Nanobody variants against bacterial ribonuclease 3

The target was bacterial ribonuclease 3: MKSGAIGRFLEKKGLSGSKEIEEALTHKSAELPHYERLEFLGDAVIGLVVSEFLYENFYHEDVGEMARLKGYLVSRDVLYRIGVKNRIAEAAKTGNTLKRAEIRKNKNIVSDMVESVIGAVYLLLGLEETRALINTVYSSEYKLIKKKRDLGDYKSELQMKSLGAGYGLPEYTITKSAGKEHSKRFYVAAGINGIIRGRGSGASLKEAEQSAAKQALKKHF

The starting nanobody, numbered sequentially along its chain, was: QLQLVETGGGLVKPGGSLRLSCVVSGFIVSSGIMAWVRQAPGKELEWVSSINPILGETYYEDSVKGRFTISTDNAKNTLYLQMSSLKPEDTAVYYCARQLGDDPGDLGALVHWGQGTQVTVSS

In silico complex, binder last:
């Protein structure tokens, strides 16, 4: 655990060996105060912070997509990968019948312990410190979902190229919206420094902006 | 809402020093990994330095190691790059950004870019 981000954080904050962290790493087979209540609390805190990230980075207001991404990020598989990277199993306290190798392969135990440690950190240090720890341990997963979204994301590509050229952020302006309430079409211009560089359209504002950015990239980069 | 503003660039002689600032609004500078990147005239963007403020861990591109120091001031919500022993090849526009992931070389994982500040190292 010491080599992972969680262990380095706990050491830096002087929390290694605290009662709450010891409890968070204790499986019920040890017949001691164990991680289940802290897991319950940690689940809520992780959900909040992950939702904050999605709100900030997936702002197109498609709640169905945000719910799907949240479900992925808080899934047992993702929590297990975080727990493996942080060597959670090596710090686990269990009864005599449960071996270390069995803990390492148990997605339920490893994922539960990630949540319980977060719950303990929340009780000890509050939300601000816990948010920073969650964002640190989730950073690779955040990168993966952003990368998958950005495949074919011309707005993000245009932003990178415009900033890299010293032109500032692109601006998108709705130039027209047309159609009846059930089949609207949006028309958008992509501008850089007040000069229109691309135009596009789509069935949604998001689609229209992507179309405009694609044209700007083709014409000027 | 989310805004990063770089300042502190300018003209400096070789061997000189500058301190760049990146004032962050809309999020807490200590809530994730922050990075400095630069672009010299006619060249590709290049990662310079990263910091994880919660862990206090810092990383540097080889050519700036020992000359540049990245830091944060959480009270002012500001990221810094202290540059010393400046060379003409350090001439570039410097940007701050939030870094997703722990691979500093992946520039596509940078979000919330600032507008940049010009650093010119010249006799």
């Amino acid at each position: 655990m010491k080599s992972g981000a969680i262990g380095r954080f706990l050491e830096k904050k002087g929390l290694s060996g605290s009662k709450e962290i010891e409890e968070a790493l204790t499986h019920k087979s040890a017949e001691l105060p164990h991680y289940e209540r802290l897991e319950f609390l940690g689940d809520a805190v992780i959900g909040l912070v992950v939702s904050e990230f999605l709100y900030e980075n997936f702002y197109h207001e498609d709640v169905g997509e945000m719910a799907r991404l949240k479900g992925y990020l808080v899934s047992r598989d993702v929590l297990y990968r975080i727990g493996v990277k942080n060597r959670i199993a090596e710090a686990a306290k269990t009864g005599n019948t449960l071996k270390r190798a069995e803990i390492r392969k148990n997605k339920n135990i490893v994922s539960d312990m990630v949540e319980s440690v977060i719950g303990a950190v929340y009780l000890l240090l509050g939300l601000e410190e816990t948010r920073a720890l969650i964002n640190t341990v989730y950073s690779s997963e955040y990168k993966l979902i952003k990368k998958k979204r950005d495949l074919g994301d011309y707005k993000s590509e245009l932003q990178m190229k415009s900033l890299g050229a010293g032109y500032g952020l692109p601006e998108y302006t709705i130039t027209k919206s047309a159609g009846k309430e059930h089949s609207k079409r949006f028309y958008v211009a992509a501008g850089i420094n007040g000069i229109i560089r691309g135009r596009g359209s789509g069935a949604s504002l998001k689609e229209a902006e992507q179309s405009a950015a694609k044209q700007a990239l083709k014409k000027h980069f | 809402q989310l805004q990063l503003v770089e300042t502190g660039g300018g003209l400096v002689k070789p061997g000189g020093s500058l301190r760049l600032s990146c004032v962050v609004s809309g999020f807490i500078v200590s809530s994730g990994i922050m990075a400095w990147v630069r672009q010299a005239p006619g060249k590709e963007l290049e990662w310079v330095s990263s910091i994880n403020p919660i862990l206090g861990e810092t990383y540097y591109e080889d050519s700036v190691k020992g000359r540049f120091t990245i830091s944060t001031d959480n009270a002012k919500n500001t990221l810094y790059l202290q540059m010393s022993s400046l060379k003409p090849e350090d001439t570039a526009v410097y940007y701050c950004a939030r870094q997703l992931g722990d691979d500093p070389g992946d520039l596509g994982a940078l979000v919330h870019w600032g507008q940049g500040t010009q650093v010119t190292v010249s006799s």

Every structure here was predicted, and every effect on binding was computed from those models rather than measured.

1. The first candidate, I54Y/D106Q, was computed to be strongly unfavorable against the start. The binder's Ile54, in CDR2, had rested on target Phe9 and Ala132, while Asp106, in CDR3, had formed salt bridges with target Lys143 and Lys147. The variant could not be placed reliably on the target. Tyrosine may have been too bulky, and glutamine gave up a charge, but neither edit could be blamed alone.

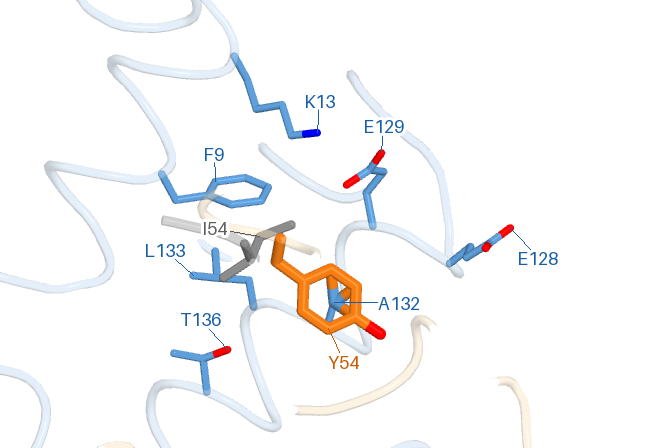
I54Y is shown near target Phe9, Ala132 and Leu133, with the old side chain gray, the new one orange and target residues blue. In every panel, a dashed line is a polar contact in that particular model; the description keeps to bonds found in a majority of the models.

2. Next came L100R/G105S/G108S, all in CDR3, which was also computed to be strongly unfavorable. The binder's Leu100 had lain against target Phe53, Tyr142, Lys143 and Lys146, whereas the glycines had made little or no contact. No dependable pose emerged for the variant. Arginine plausibly fitted badly among aromatic rings and positive lysines, although the serines could also have altered the loop.

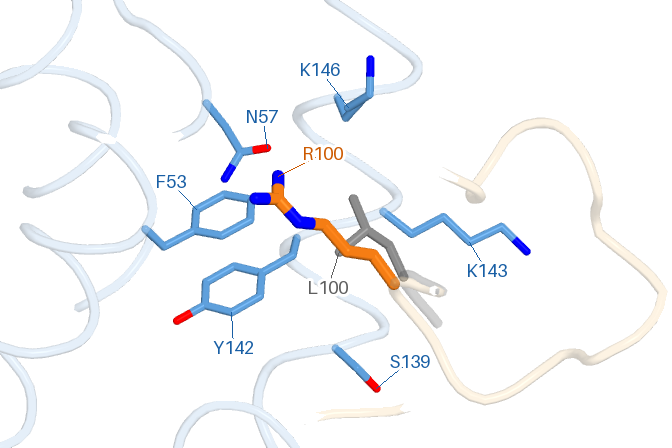
L100R is laid onto the earlier pose, beside target Phe53, Tyr142, Lys143 and Lys146.

3. The pair L55E/D106W was computed to be unfavorable, so the start remained the running best. Leu55, in the binder's CDR2, had packed against target Ala5, Arg8 and Phe9. The variant's placement was uncertain, but the edits put a charge at that largely nonpolar contact and a bulky neutral ring where Asp106 had paired with target lysines. Either could have been costly.

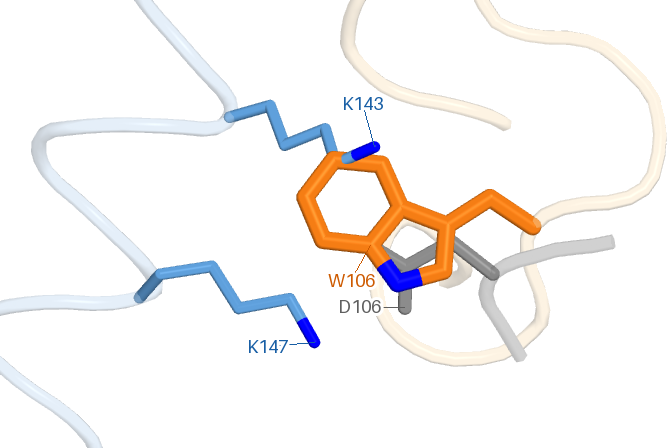
D106W is laid onto the earlier pose, beside target Lys143 and Lys147.

4. With G32Y/I54L, the change was computed to be favorable, and both edits entered the running best. In the binder's CDR1, Gly32 had made no lasting contact, whereas Tyr32 reached target Asn135. Leu54 kept isoleucine's contacts with target Phe9 and Ala132 and added Leu133. Elsewhere, binder Ser31 settled against target Ala132, and the backbone of binder Leu55 hydrogen-bonded to target Lys12. Fuller packing was the likely benefit, and either edit may have supplied it.

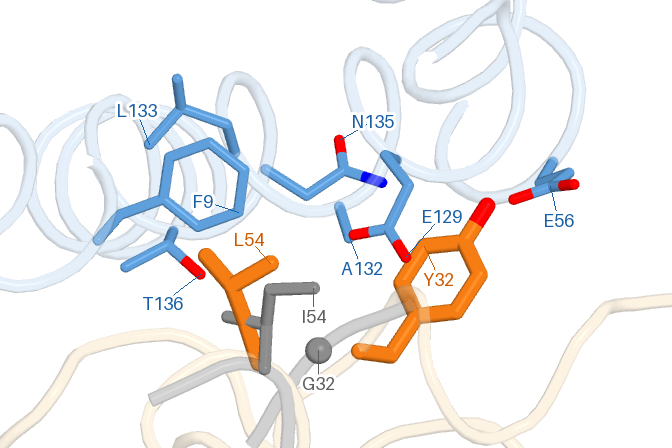
I54L and G32Y are shown with target Phe9, Ala132, Leu133 and Asn135.

5. The candidate Y32W/G56D was computed to be favorable and became the running best. The binder's Trp32 still met target Asn135 and extended to Phe53 and Tyr142. In CDR2, Gly56 had only grazed target Lys12, but Asp56 packed against it and formed a salt bridge. Together, the aromatic contacts and the charge pair apparently outweighed the loss of binder Leu55's hydrogen bond to that lysine and of a salt bridge from binder Asp103 to target Lys143.

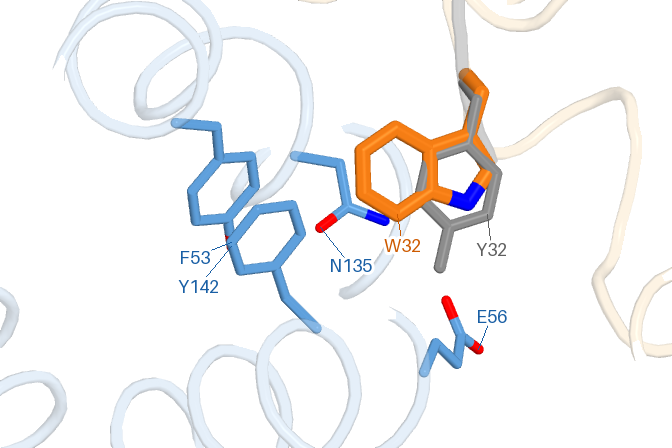
Y32W is shown near target Phe53, Asn135 and Tyr142, with the old binder laid onto the new pose.

6. In CDR3, G108A/H112D was computed to be unfavorable and was dropped. The backbone of binder Gly108 had hydrogen-bonded to target Lys146, while Ala108 held no consistent contact. Binder His112 had lightly brushed a patch that included target Glu56, Asn57 and Asp153, and Asp112 brushed only Asn57. Backbone hydrogen bonds from binder Ser31 and Leu54 also disappeared. The loop may have needed glycine's flexibility, or the new acid may have been unwelcome near the target's acids.

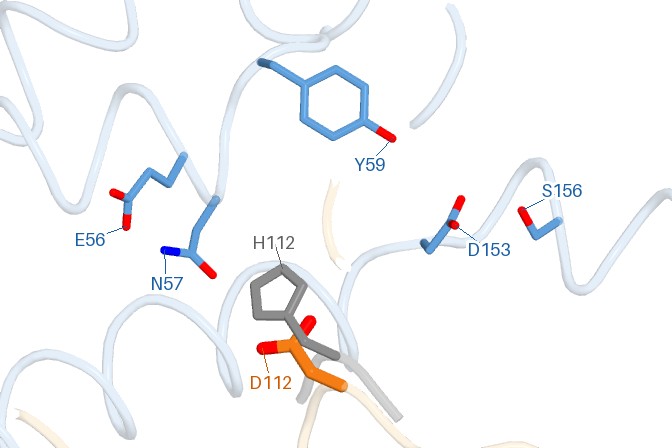
H112D is shown with target Glu56, Asn57, Tyr59, Asp153 and Ser156.

7. For S31W/A109D, the computed effect was unfavorable, leaving the running best unchanged. In the binder's CDR1, Trp31 added packing against target Glu128 but lacked the backbone hydrogen bond that Ser31 had made to target Asn135. In CDR3, Asp109 kept alanine's contact with target Lys143 and added a salt bridge, while binder Leu100 lost touch with target Lys146. The new contacts seemingly did not repay what they displaced.

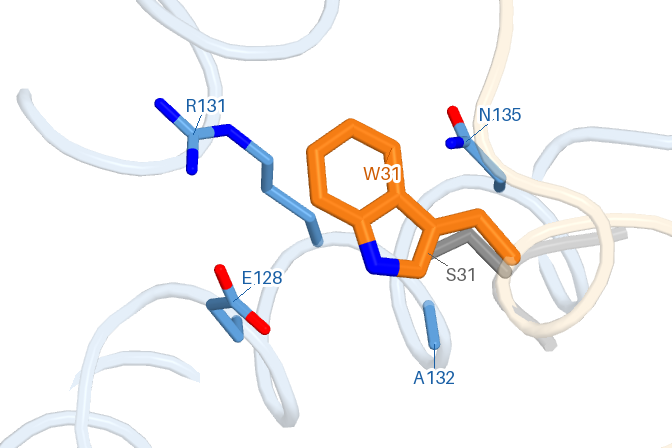
S31W is shown with target Glu128, Arg131, Ala132 and Asn135.

8. The CDR3 edits D102K/L107F were computed to be unfavorable and were not kept. Binder Asp102 had formed a salt bridge with target Lys85, whereas Lys102 sat near the like charge of target Arg8. Phe107 lost leucine's faint contact with target Met160. The binder's framework residues Gln39 and Leu45 also let go of target Leu163, and its Ser31 lost the backbone hydrogen bond. Charge reversal was a reasonable explanation, though it was not tested alone.

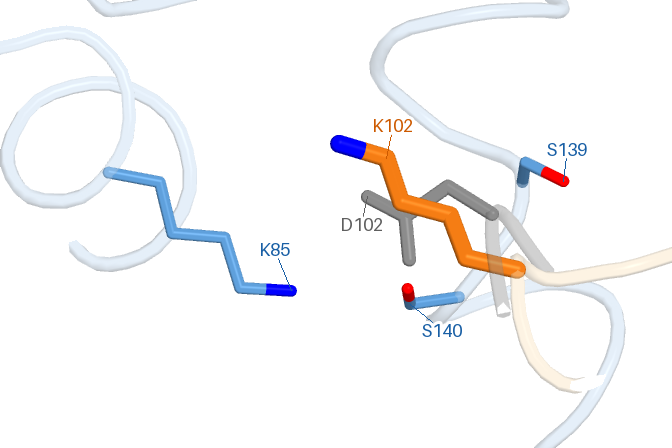
D102K is shown with target Lys85, Ser139 and Ser140.

9. Then L54I/L100V was computed to be strongly unfavorable and was set aside. The binder's Ile54 kept target Phe9 and Ala132 but no longer reached Leu133 or Thr136, and its shorter Val100 lost target Lys146. Backbone hydrogen bonds from binder Ser31 to target Asn135 and from binder Gly101 to target Ser139 went too. Both replacements stayed hydrophobic but branched closer to the backbone than leucine, suggesting that shape and reach mattered at one or both sites.

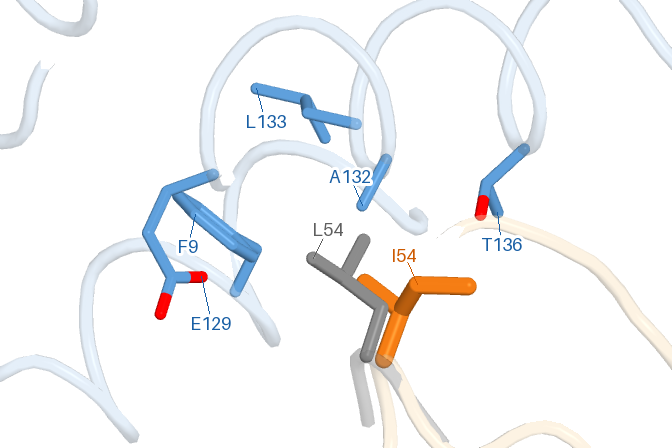
L54I is shown with target Phe9, Ala132, Leu133 and Thr136.

10. The combination L55I/R98H was computed to be strongly unfavorable, and the running best stood. Where binder Leu55 had touched target Ala5, Arg8 and Phe9, Ile55 retained only Arg8. In CDR3, Arg98 had paired with target Glu56, but the shorter, mostly neutral His98 found no stable partner. Framework contacts with target Leu163 were lost as well. Thinner packing and the missing salt bridge could each have contributed.

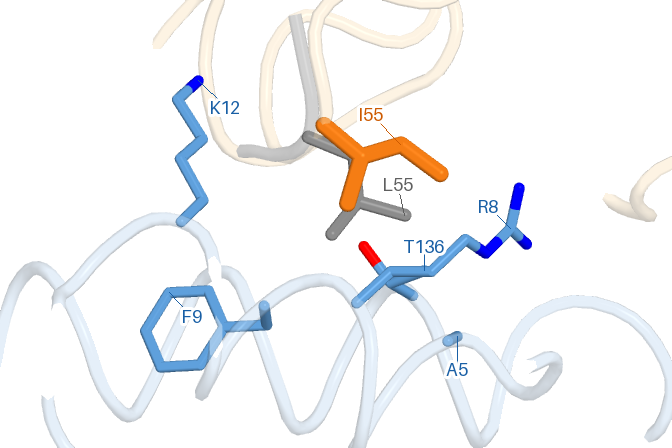
L55I is shown with target Ala5, Arg8, Phe9 and Lys12.

11. With E57D/D106N, the result was computed to be favorable, giving a new running best. In the binder's CDR2, the shorter Asp57 preserved glutamate's salt bridge to target Arg8. Asn106 gave up aspartate's bridge to target Lys143 and scarcely met it, but binder Asp103 now paired with that lysine. The backbone of binder Pro53 also gained a hydrogen bond to target Lys12. The edited residues' own contacts did not explain the gain, which may have come from these neighboring adjustments.

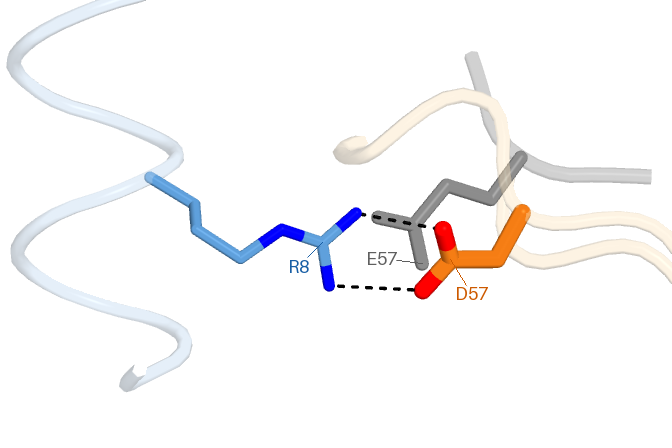
E57D is shown beside target Arg8.

12. The candidate G26S/S31R/L107F was computed to be strongly unfavorable and went no further. The binder's Arg31 made a salt bridge to target Glu128, but it lay close to the positive target Arg131 and lacked serine's backbone hydrogen bond to target Asn135. Binder positions 26 and 107 lost marginal contacts with target Glu56 and Met160, respectively. Binder Leu100 also left target Tyr142, and binder Gly101 lost its backbone pairing with target Ser139. The added bridge apparently could not offset this wider disturbance.

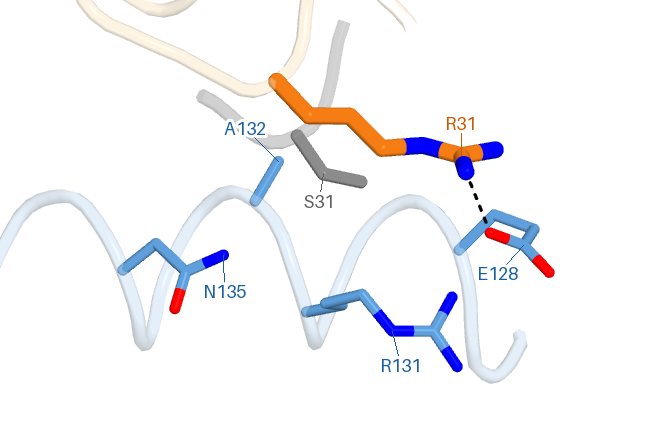
S31R is shown with target Glu128, Arg131, Ala132 and Asn135.

13. For L54I/L100E, the computed outcome was strongly unfavorable, and both leucines stayed. The variant had no trustworthy pose, so only the old contacts offered clues. Binder Leu54 had covered target Phe9, Ala132, Leu133 and Thr136, and binder Leu100 had met target Phe53 and Tyr142 as well as nearby lysines. Burying glutamate against those rings could have been costly despite the positive neighbors, and isoleucine may again have shortened the reach of position 54.

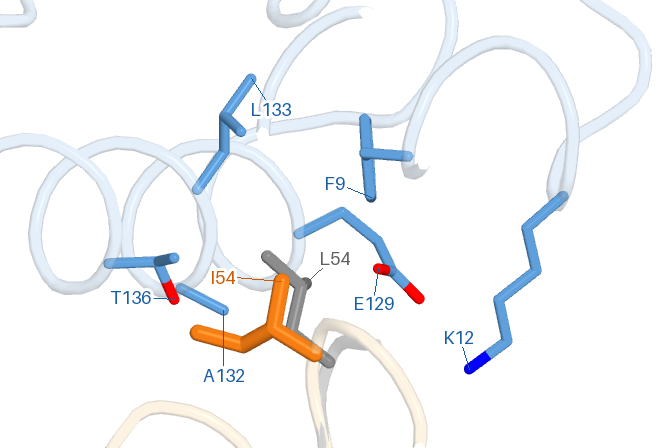
L54I is laid onto the earlier pose, near target Phe9, Lys12, Ala132, Leu133 and Thr136.

14. The pair L54I/G101N was computed to be strongly unfavorable and was discarded. In the binder's CDR3, Gly101 had hydrogen-bonded backbone to backbone with target Ser139. The variant's position on the target was again unresolved. Asparagine may have disturbed that close approach without offering enough in return, but because L54I came with it, this did not show that position 101 required glycine.

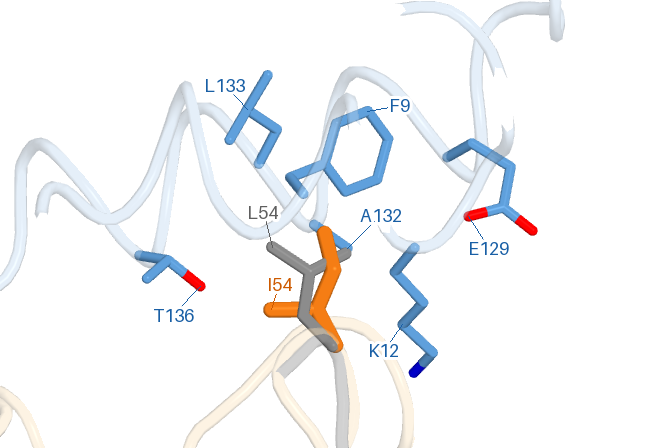
L54I is shown among target Phe9, Lys12, Ala132, Leu133 and Thr136.

15. The set W32Y/G101Y/N106D was computed to be favorable and was carried forward. The binder's Tyr101 exchanged glycine's backbone hydrogen bonds for packing against target Ser139, Tyr142, Lys143 and Lys146. Binder Asp106 formed a salt bridge with target Lys147, and binder Tyr32 lay on target Arg131 in place of tryptophan's contacts. Nearby, binder Ile28 gained target Glu128, while binder Ser31 left target Ala132 and hydrogen-bonded to Glu128 and Arg131. The backbones of binder Pro53 and Leu54 released target Lys12. A ring lying along lysine side chains and another tyrosine plausibly helped, although no edit was isolated.

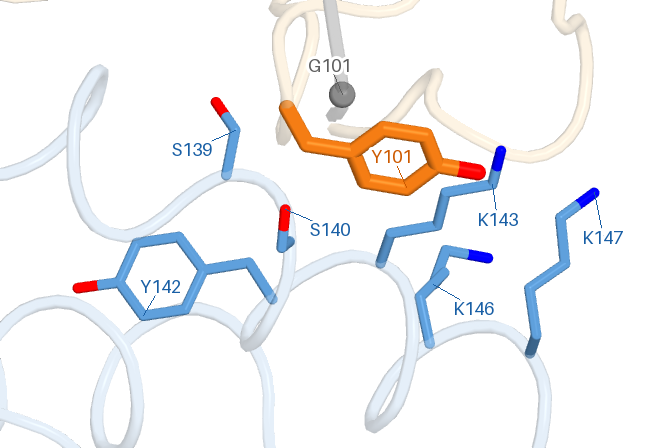
G101Y is shown with target Ser139, Tyr142, Lys143 and Lys146.

That candidate was the best overall. It differed from the start by G32Y/I54L/G56D/E57D/G101Y, a combination computed to be strongly favorable, and its interface was predicted with confidence.

Its sequence was: QLQLVETGGGLVKPGGSLRLSCVVSGFIVSSYIMAWVRQAPGKELEWVSSINPLLDDTYYEDSVKGRFTISTDNAKNTLYLQMSSLKPEDTAVYYCARQLYDDPGDLGALVHWGQGTQVTVSS

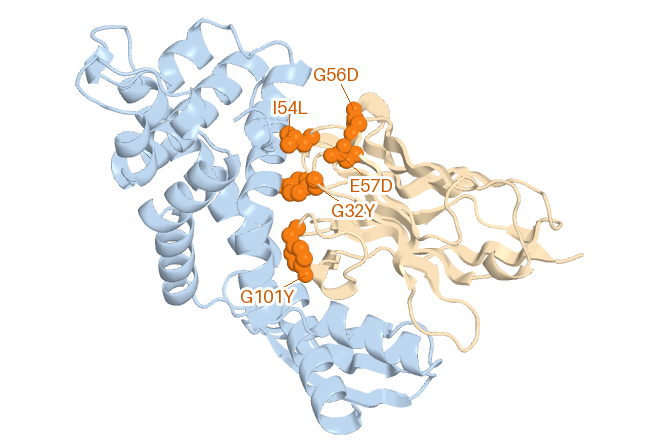
The whole final complex is shown with the target pale blue, the binder pale orange and the side chains that differ from the start as orange spheres.

So what did this target want from a binder? The predictions favored leucine at binder positions 54 and 55, around target Phe9, and at position 100, against target Phe53. They favored designs with an aromatic residue at binder position 32, where both tyrosine and tryptophan served, and the best also had tyrosine at 101. A small serine at binder position 31 allowed a backbone hydrogen bond to target Asn135, and glycine at 108 allowed one to target Lys146. The binder's framework contributed too, with Gln39, Leu45, Tyr95 and Trp113 covering target Met160 and Leu163.

Around that packing, the predictions favored complementary charges: binder Arg98 with target Glu56, and binder Asp56, Asp103 and Asp106 with target Lys12, Lys143 and Lys147, respectively. Asparagine was also tolerated at binder position 106. The disfavored binders included those with isoleucine or valine in place of the key leucines, tyrosine at 54, a charge at 55 or 100, a large residue at 31, histidine at 98 or lysine at 102. Because edits always came in groups, each of these preferences remained an inference about predicted binding.